# Editing a three-faced binding site on a ribbon-helix-helix protein

The target is a ribbon-helix-helix domain-containing protein from Pseudomonadota, a family best known for DNA-binding regulators. The site poses a mixed chemical problem. Its floor is greasy, built from target residues such as F13, M34, F35, V77 and I78, while its edges are charged: E60, E63 and E84 are acidic, and R65, R76 and R81 are basic. A binder has to bury nonpolar side chains in the middle without putting the wrong charge at the rim.

Target sequence: MCQIFASTDPELFAPVTRSVRIAGVVTSVRLEAMFWSRLDEIAASQQMPTGRFLSVLYDEVVELRGEIGNFASLLRVICCRHAETSAAAAGRRMLDSSAA

The binder is a 77-residue bundle of helices. In the starting design, helix 1 laid I7, L8, A11, F14 and F15 along the target's E60 to L64 stretch and its V77 to E84 helix. Helix 2 placed F35 among M34, F35 and C80 of the target, helix 3 covered the target's F13, and helix 4 ran past R65 to V77.

Starting design: MSEAREILREAIEFFRELIEENPGFEGFAEMLAGFYERVGSSELAEAFRRLFEEDPDYREELRRDFEEFAREIRRAR

Here is the predicted structure of the unmutated complex.
Amino acid sequence: MCQIFASTDPELFAPVTRSVRIAGVVTSVRLEAMFWSRLDEIAASQQMPTGRFLSVLYDEVVELRGEIGNFASLLRVICCRHAETSAAAAGRRMLDSSAA
Amino acid sequence: MSEAREILREAIEFFRELIEENPGFEGFAEMLAGFYERVGSSELAEAFRRLFEEDPDYREELRRDFEEFAREIRRAR
Repeated sequence: MCQIFASTDPELFAPVTRSVRIAGVVTSVRLEAMFWSRLDEIAASQQMPTGRFLSVLYDEVVELRGEIGNFASLLRVICCRHAETSAAAAGRRMLDSSAA
Repeated sequence: MSEAREILREAIEFFRELIEENPGFEGFAEMLAGFYERVGSSELAEAFRRLFEEDPDYREELRRDFEEFAREIRRAR
């Protein structure tokens, strides 16, 4: 009976809606809390607010591929990829800055 | 800027490889479980797997999102 850990809070998987300005339009984006937390971290690493970061990403995806209907899933994939490569990406970014 | 474009390109390529190797929804669910483990904990990843197995509304919402996104990625190359 040495369980010091309690059950995981199911609220961690609850979707959270944020209103963000995307392409000049206030848009509701619905994502789970952990994904919002990761997006906040990615945006901070780019030295911009999360809403602006999402708007920049949206503009880029539209330019590359046309309109996208499932932006939330794109954001989830970005978070997953970034989590896998954050150490390597951070190292490459530092090296690039030093080499300049 | 150029960093956002790189993030986007890498994410799209990552997802295309995922659906090539795992054309079904299970591969997408495993990607999400891996995310929760990396940024959270093994216990959080296990909680996600249980939610996925036991909450059909959550599961169906994710399945629909996956299928829509996969279709968009395949068409808009």

The structures here are modelled, and the verdicts rest on computed interface predictions, not on measured affinities. Each design is compared with the working design, meaning the best one so far.

## F to Y at position 48, D to Q at position 65, E to S at position 72

With F to Y at position 48, D to Q at position 65 and E to S at position 72, the binder was predicted to rank above the working design, and all three edits were carried forward. On helix 3, Y48 kept the packing of F48 against the target's F13. On helix 4, D65 had hydrogen-bonded to N70 and formed a salt bridge with R76; Q65 packed on N70 and hydrogen-bonded to R76. E72 had reached the backbones of G69 and N70, and the shorter S72 kept only the bond to G69. The polar character of 65 and 72 survived, which may be why the lost contacts were affordable, but the edits cannot be separated.

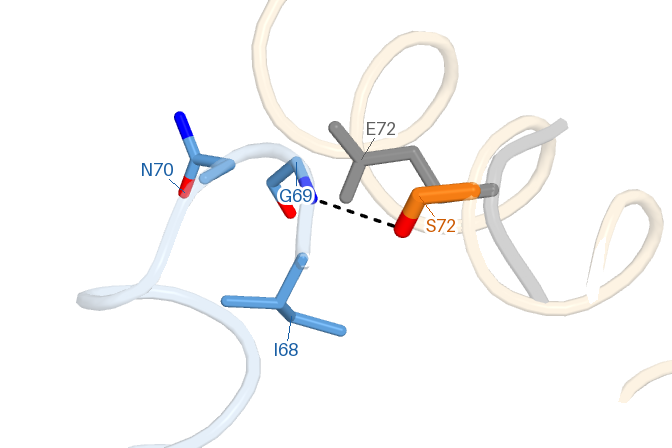
E to S at position 72, with the old side chain in gray, the new one in orange and target residues I68, G69 and N70 in blue. These views use one predicted model apiece and draw its polar contacts as dashes; only those that persist from model to model count as bonds in the text.

## S to M at position 72, I to K at position 73

Per the model, binding after S to M at position 72 and I to K at position 73 moved sharply downward relative to the working design, which stayed as it was. Both positions lie near the end of helix 4. S72 had packed on the target's I68 and hydrogen-bonded to the backbone of G69, while I73 had used its own backbone to bond R65. The model could not place this variant reliably, so its new contacts are unknown. One plausible factor is that lysine brought positive charge toward the target's R65.

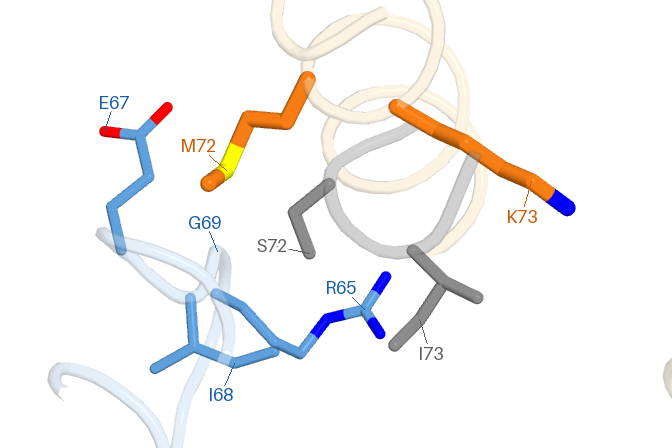
S to M at position 72 and I to K at position 73, laid onto the earlier design's pose beside target residues R65, E67, I68 and G69.

## Y to F at position 36, E to Q at position 68

Bearing Y to F at position 36 and E to Q at position 68, the binder was predicted to bind with about unchanged strength, and the working design was kept. Y36, on helix 2, had packed on the target's F13, M34 and F35, and F36 packed on the same three. No hydrogen bond from the tyrosine had been modelled, so losing its hydroxyl probably cost little. On helix 4, E68 had packed on G69 and N70, whereas Q68 hydrogen-bonded to N70.

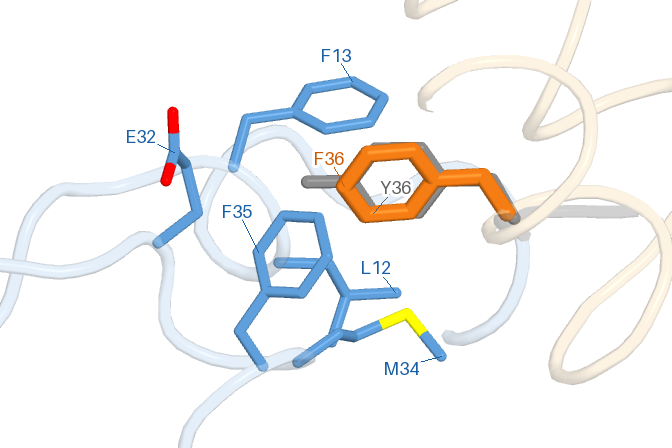
Y to F at position 36, shown with target residues L12, F13, E32, M34 and F35.

## R to L at position 5, L to R at position 8, R to K at position 38

For R to L at position 5, L to R at position 8 and R to K at position 38, predicted binding deteriorated badly versus the working design, and none of the edits was kept. On helix 1, R5 had packed on the target's E60 and L64, but L5 found no lasting partner. L8 had sat among L57, E60, V61 and L74; R8 kept only E60, now through a salt bridge. On helix 2, K38 still packed on E84 and also touched A83. A likely problem is the charged side chain at position 8, where the surroundings are mostly nonpolar.

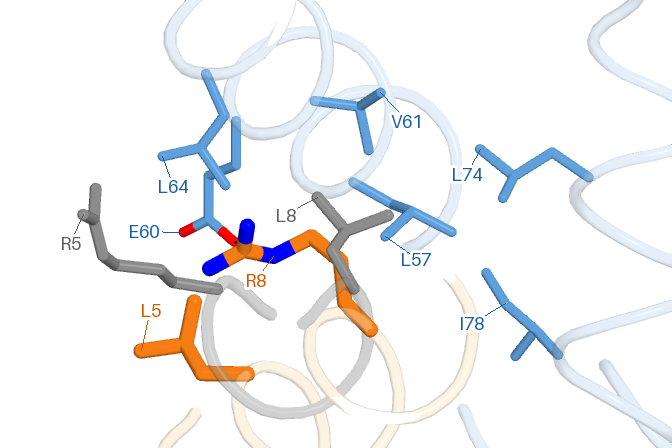
R to L at position 5 and L to R at position 8, shown with target residues L57, E60, V61, L64, L74 and I78.

## R to K at position 5, Y to W at position 48, E to N at position 68

R to K at position 5, Y to W at position 48 and E to N at position 68 together were a predicted loss for binding, so the working design stood. K5 still packed on the target's E60 but no longer on L64. On helix 3, W48 held F13 just as Y48 had. On helix 4, N68 had only a faint contact with G69, where E68 had packed on both G69 and N70. The shorter asparagine may simply have reached less of the target, though the loss belongs to the three edits jointly.

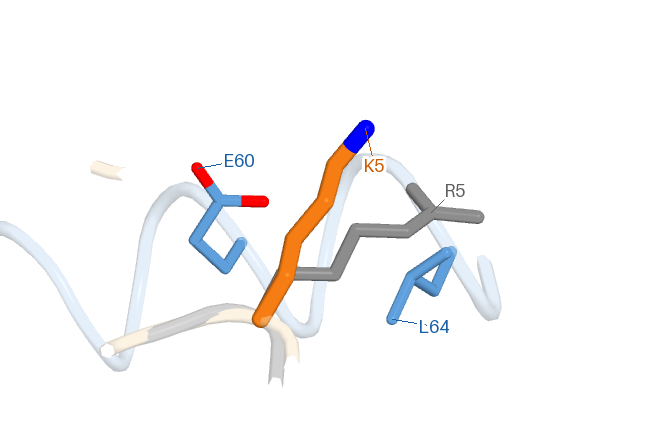
R to K at position 5, shown with target residues E60 and L64.

## R to E at position 5, L to Q at position 8, Y to P at position 48

The combined effect of R to E at position 5, L to Q at position 8 and Y to P at position 48 on predicted binding was strongly unfavorable, and the working design went on unchanged. E5 kept its packing on the target's L64, and its backbone bonded to E60, but its acidic side chain now sat close to that acidic residue. Q8 held L57 and V61 while losing E60 and L74. P48 lost F13 altogether. Repulsion between E5 and E60 is a reasonable suspect, with the other two edits possibly adding to the damage.

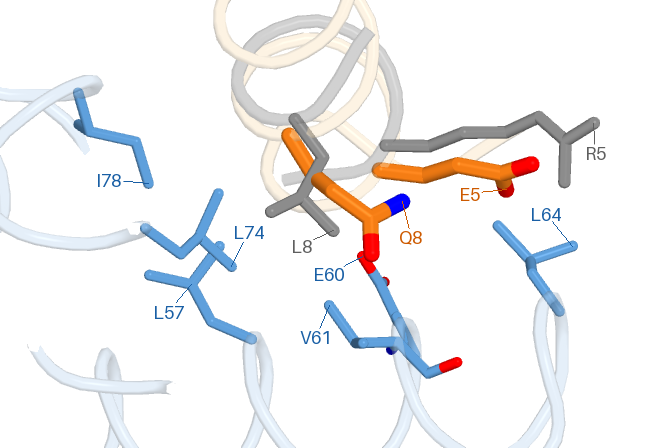
R to E at position 5 and L to Q at position 8, shown with target residues L57, E60, V61, L64, L74 and I78.

## F to L at position 15, A to L at position 76, R to H at position 77

With F to L at position 15, A to L at position 76 and R to H at position 77, the binder was predicted to rank far below the working design, which remained in place. F15, in the middle of helix 1, had packed on the target's V77, and L15 still did. In the tail, L76 gained packing on R65, while H77 lost the slight touch that R77 had made there. Nearby, I7 let go of F53 and A11 let go of V77. Leucine lacks the broad ring of phenylalanine, which may have loosened the packing along helix 1.

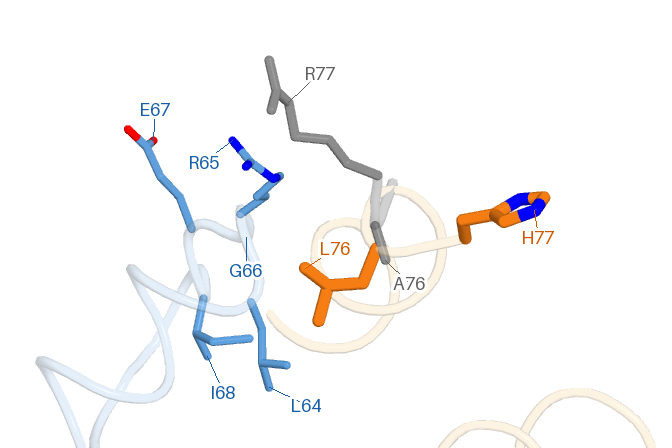
A to L at position 76 and R to H at position 77, shown with target residues L64, R65, G66, E67 and I68.

## R to K at position 5, E to Y at position 68

Per the model, binding after R to K at position 5 and E to Y at position 68 moved downward relative to the working design, and neither edit was adopted. As in the earlier design with this lysine, K5 held the target's E60 and lost L64. Y68 packed on G69 but gave up N70. Lysine keeps the positive charge of arginine, so charge alone does not explain the result; the lost packing may matter.

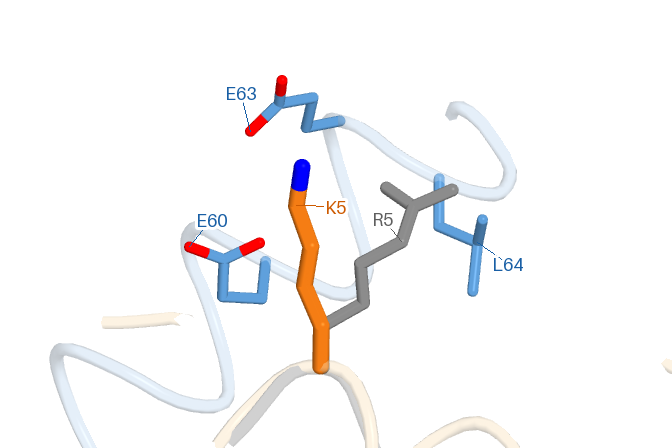
R to K at position 5, shown with target residues E60, E63 and L64.

## A to S at position 11, F to L at position 15

Bearing A to S at position 11 and F to L at position 15, the binder was predicted to bind the target much less strongly, and the working design was retained. A11 had packed on the target's V77 and I78; S11 made only marginal contact with them and with R81. L15 again kept V77, and I7 again lost F53. A polar hydroxyl facing valine and isoleucine is a poor match, which may explain part of the fall.

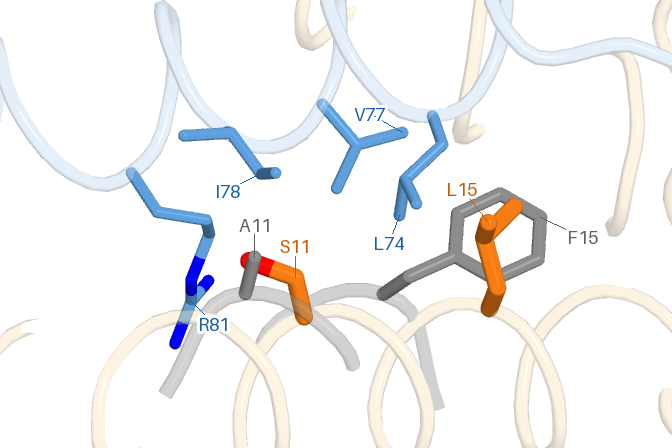
A to S at position 11 and F to L at position 15, shown with target residues L74, V77, I78 and R81.

## I to V at position 7, R to L at position 50, F to S at position 69

For I to V at position 7, R to L at position 50 and F to S at position 69, predicted binding deteriorated versus the working design, which was left unaltered. On helix 1, V7 lost the target's F53 and only grazed I78. Position 50, on helix 3, had no steady contact before or after. On helix 4, F69 had packed on I68, S73, L74 and V77; S69 instead hydrogen-bonded to the backbones of I68 and N70. Those polar bonds probably did not make up for the buried aromatic surface.

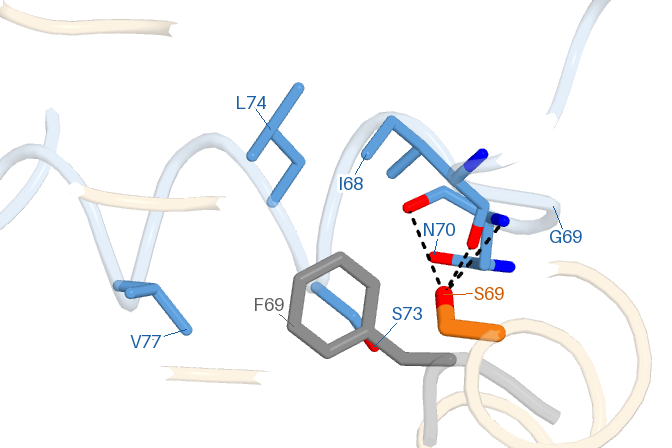
F to S at position 69, shown with target residues I68, G69, N70, S73, L74 and V77.

## L to F at position 51, S to D at position 72

L to F at position 51 and S to D at position 72 together were a predicted gain for binding, and both joined the working design. On helix 3, F51 packed on the target's F13, as L51 had, and its larger aromatic surface may suit that ring better. On helix 4, D72 packed on G69 and its backbone bonded to R65, in place of serine's packing on I68 and its side-chain bond to the backbone of G69. The unedited Y58 also gained P15 and E32, while V39 lost M34. The pair's separate shares are unknown.

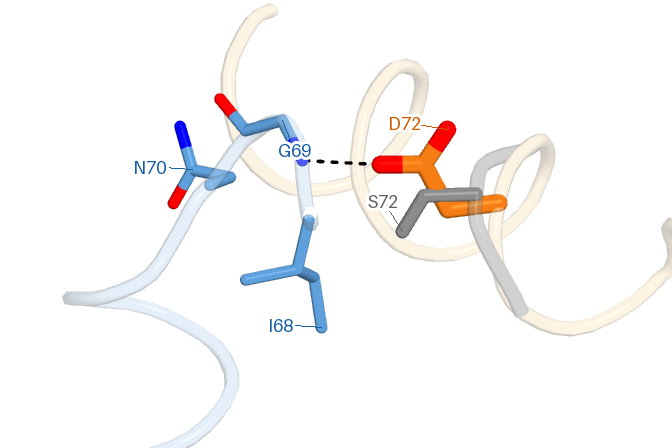
S to D at position 72, shown with target residues I68, G69 and N70.

## L to V at position 44, A to I at position 76

The effect of L to V at position 44 and A to I at position 76 on predicted binding was unfavorable, and the working design did not change. On helix 3, L44 had packed on the target's F13 and M34. V44 kept F13 and touched S7, but lost M34, although V39 picked that residue up. I76 gained packing on R65. The smaller valine may have filled its place less well, and the extra contact at position 76 brought no visible benefit.

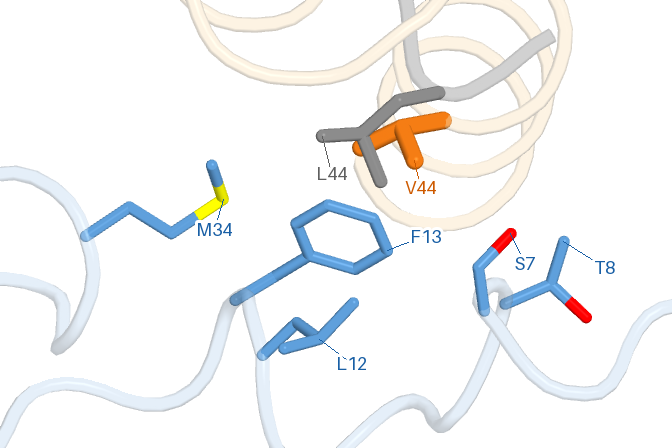
L to V at position 44, shown with target residues S7, T8, L12, F13 and M34.

## A to G at position 47, Q to E at position 65

With A to G at position 47 and Q to E at position 65, the binder was predicted to rank about alongside the working design, which was kept. On helix 3, G47 only brushed the target's F13, where A47 had packed on it. On helix 4, E65 still packed on N70 and exchanged glutamine's hydrogen bond with R76 for a salt bridge. Both side chains at 65 can partner a basic residue, which fits the small change.

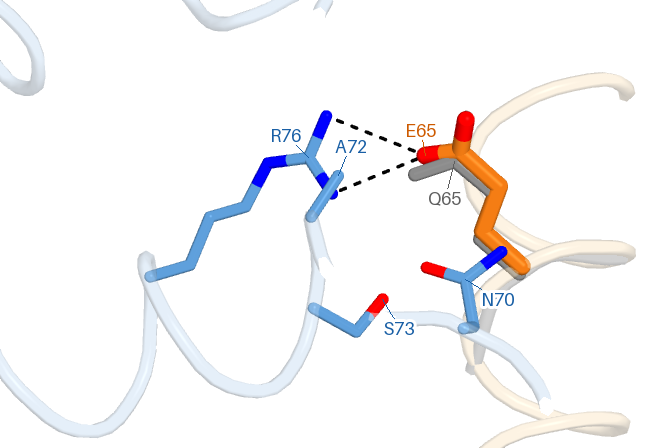
Q to E at position 65, shown with target residues N70, A72, S73 and R76.

## Q to E at position 65, A to I at position 76

Per the model, binding after Q to E at position 65 and A to I at position 76 moved downward relative to the working design, and the edits were dropped. E65 made the same salt bridge with the target's R76 as in the previous design, and I76 again packed on R65. Elsewhere, R5 lost its salt bridge with E63. That lost charge pairing may have contributed. Since E65 had just appeared in a design of about equal rank, suspicion leans toward I76, without proof.

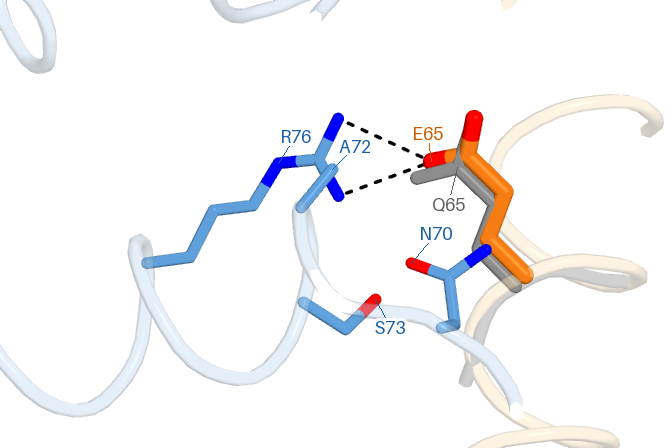
Q to E at position 65, here paired with A to I at position 76, shown with target residues N70, A72, S73 and R76.

## E to R at position 3, F to R at position 14, R to Q at position 77

Bearing E to R at position 3, F to R at position 14 and R to Q at position 77, the binder was predicted to bind with about unchanged strength, so the working design stayed. On helix 1, R3 barely met the target's Q46, on which E3 had packed. F14 had packed on C80, R81 and E84; R14 packed on V77, R81 and E84 and formed a salt bridge with E84. That charge pairing may have offset the lost aromatic surface. Position 77 had no steady contact either way.

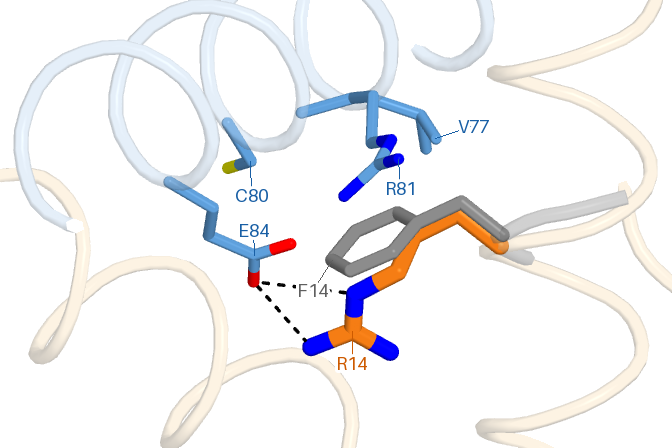
F to R at position 14, shown with target residues V77, C80, R81 and E84.

## F to R at position 14, E to A at position 21, E to R at position 61

For F to R at position 14, E to A at position 21 and E to R at position 61, predicted binding held about steady versus the working design, which was not replaced. R14 again paired with the target's E84, this time without C80 or R81. Position 21 touched nothing before or after. R61, on helix 4, came near the target's R30, a like charge, and Y58 lost its packing on P15 and E32. The salt bridge at 14 may have balanced such costs.

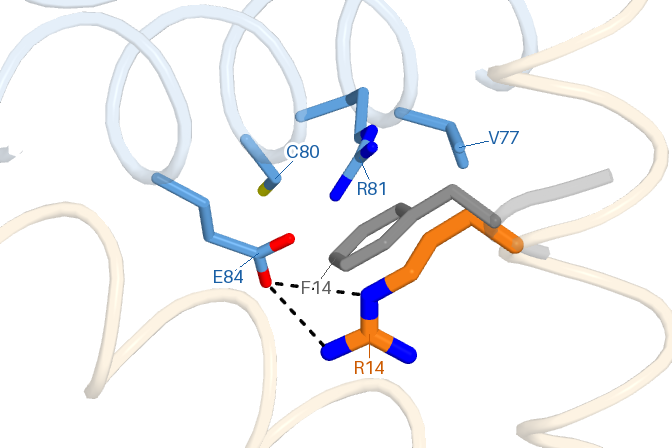
F to R at position 14, here alongside edits at positions 21 and 61, shown with target residues V77, C80, R81 and E84.

## F to I at position 15, F to V at position 35

F to I at position 15 and F to V at position 35 together were a large predicted loss for binding, and the working design was preserved. I15 still packed on the target's V77. On helix 2, F35 had packed on M34, F35, R38, C79, C80 and A83, but V35 kept only C80. Valine is much smaller than phenylalanine and probably left much of that pocket unfilled, though the edit at 15 may share the blame.

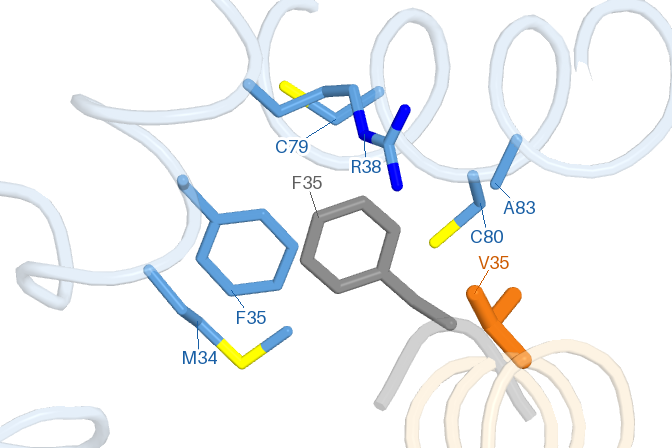
F to V at position 35, shown with target residues M34, F35, R38, C79, C80 and A83.

## Y to F at position 36, A to G at position 47, A to I at position 76

The effect of Y to F at position 36, A to G at position 47 and A to I at position 76 on predicted binding was unfavorable, and no edit was carried forward. F36 held the target's F13, M34 and F35 and added E32. G47 again only skimmed F13, and I76 again packed on R65. R5 lost E60, and E3 lost Q46. F36 and G47 had each appeared in designs of about equal rank, so I76 is the likelier burden, perhaps because a nonpolar side chain gains little beside a charged arginine.

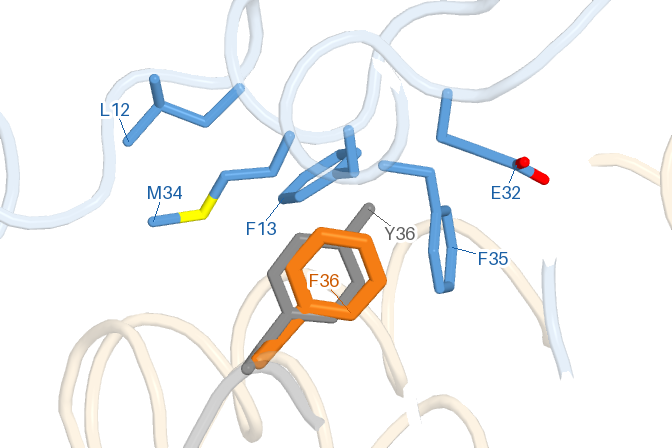
Y to F at position 36, here with edits at positions 47 and 76, shown with target residues L12, F13, E32, M34 and F35.

## R to I at position 5, I to M at position 7, F to L at position 14

With R to I at position 5, I to M at position 7 and F to L at position 14, the binder was predicted to rank below the working design, which was left standing. All three sit on helix 1. I5 packed on the target's E60 but could not form the salt bridges R5 had made with E60 and E63. M7 moved from F53 and I78 to I42 and H82. L14 packed on V77 and R81, losing C80 and E84. The missing positive charge at 5 is a likely contributor, not an isolated cause.

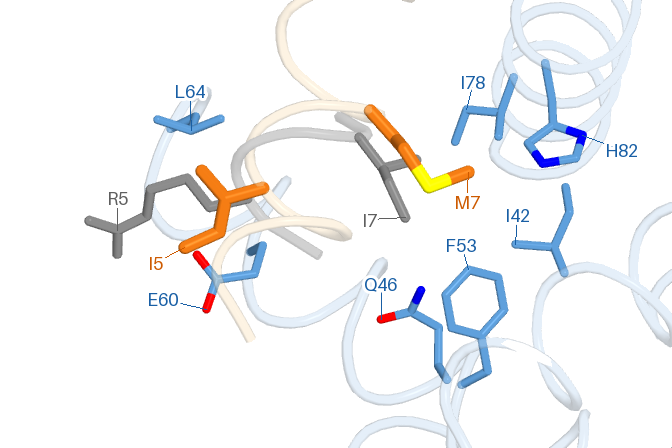
R to I at position 5 and I to M at position 7, shown with target residues I42, Q46, F53, E60, L64, I78 and H82.

## The overall best design

The best-ranked design carried Y48, Q65, F51 and D72, and was predicted to bind better than the start.

Final design: MSEAREILREAIEFFRELIEENPGFEGFAEMLAGFYERVGSSELAEAYRRFFEEDPDYREELRRQFEEFARDIRRAR

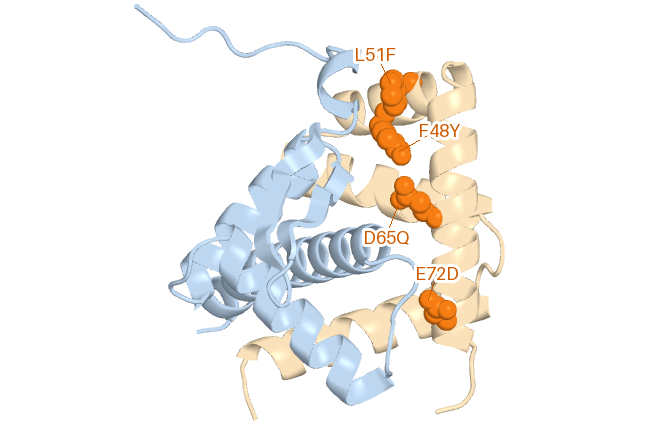
The whole final complex, with the target in pale blue, the binder in pale orange and the side chains that differ from the start as orange spheres.

## What this target wants from a binder

The predictions favor a nonpolar ridge along helix 1. Position 15 appears to want phenylalanine: every design with leucine or isoleucine there fell far, always with other edits present. Position 11 favors a small nonpolar residue against V77 and I78, position 8 favors leucine, and position 7 favors isoleucine. Position 14 is more forgiving, since arginine can pair with E84.

Position 5 favors arginine, facing the acidic E60 and E63. Lysine, glutamate, leucine and isoleucine all appeared in lower-ranked designs, though never alone. An acid there is best avoided.

On helix 2, a large aromatic at position 35 suits the pocket around M34, F35 and C80, while position 36 accepts tyrosine or phenylalanine. On helix 3, aromatics at 48 and 51 suit the target's F13, and leucine at 44 looks preferable to valine. Position 47 seems to tolerate glycine.

On helix 4, phenylalanine at 69 covers L74 and V77 better than serine appears to. Position 65 wants a polar or acidic partner for R76. Position 72 did well with serine and then aspartate, but not with methionine in the company of lysine at 73. In the tail, position 76 is best left small: bulkier nonpolar residues gained contact with R65, yet every design carrying one ranked lower.

Most edits came in groups, so these preferences are inferences, and whether any of the designs binds remains unknown.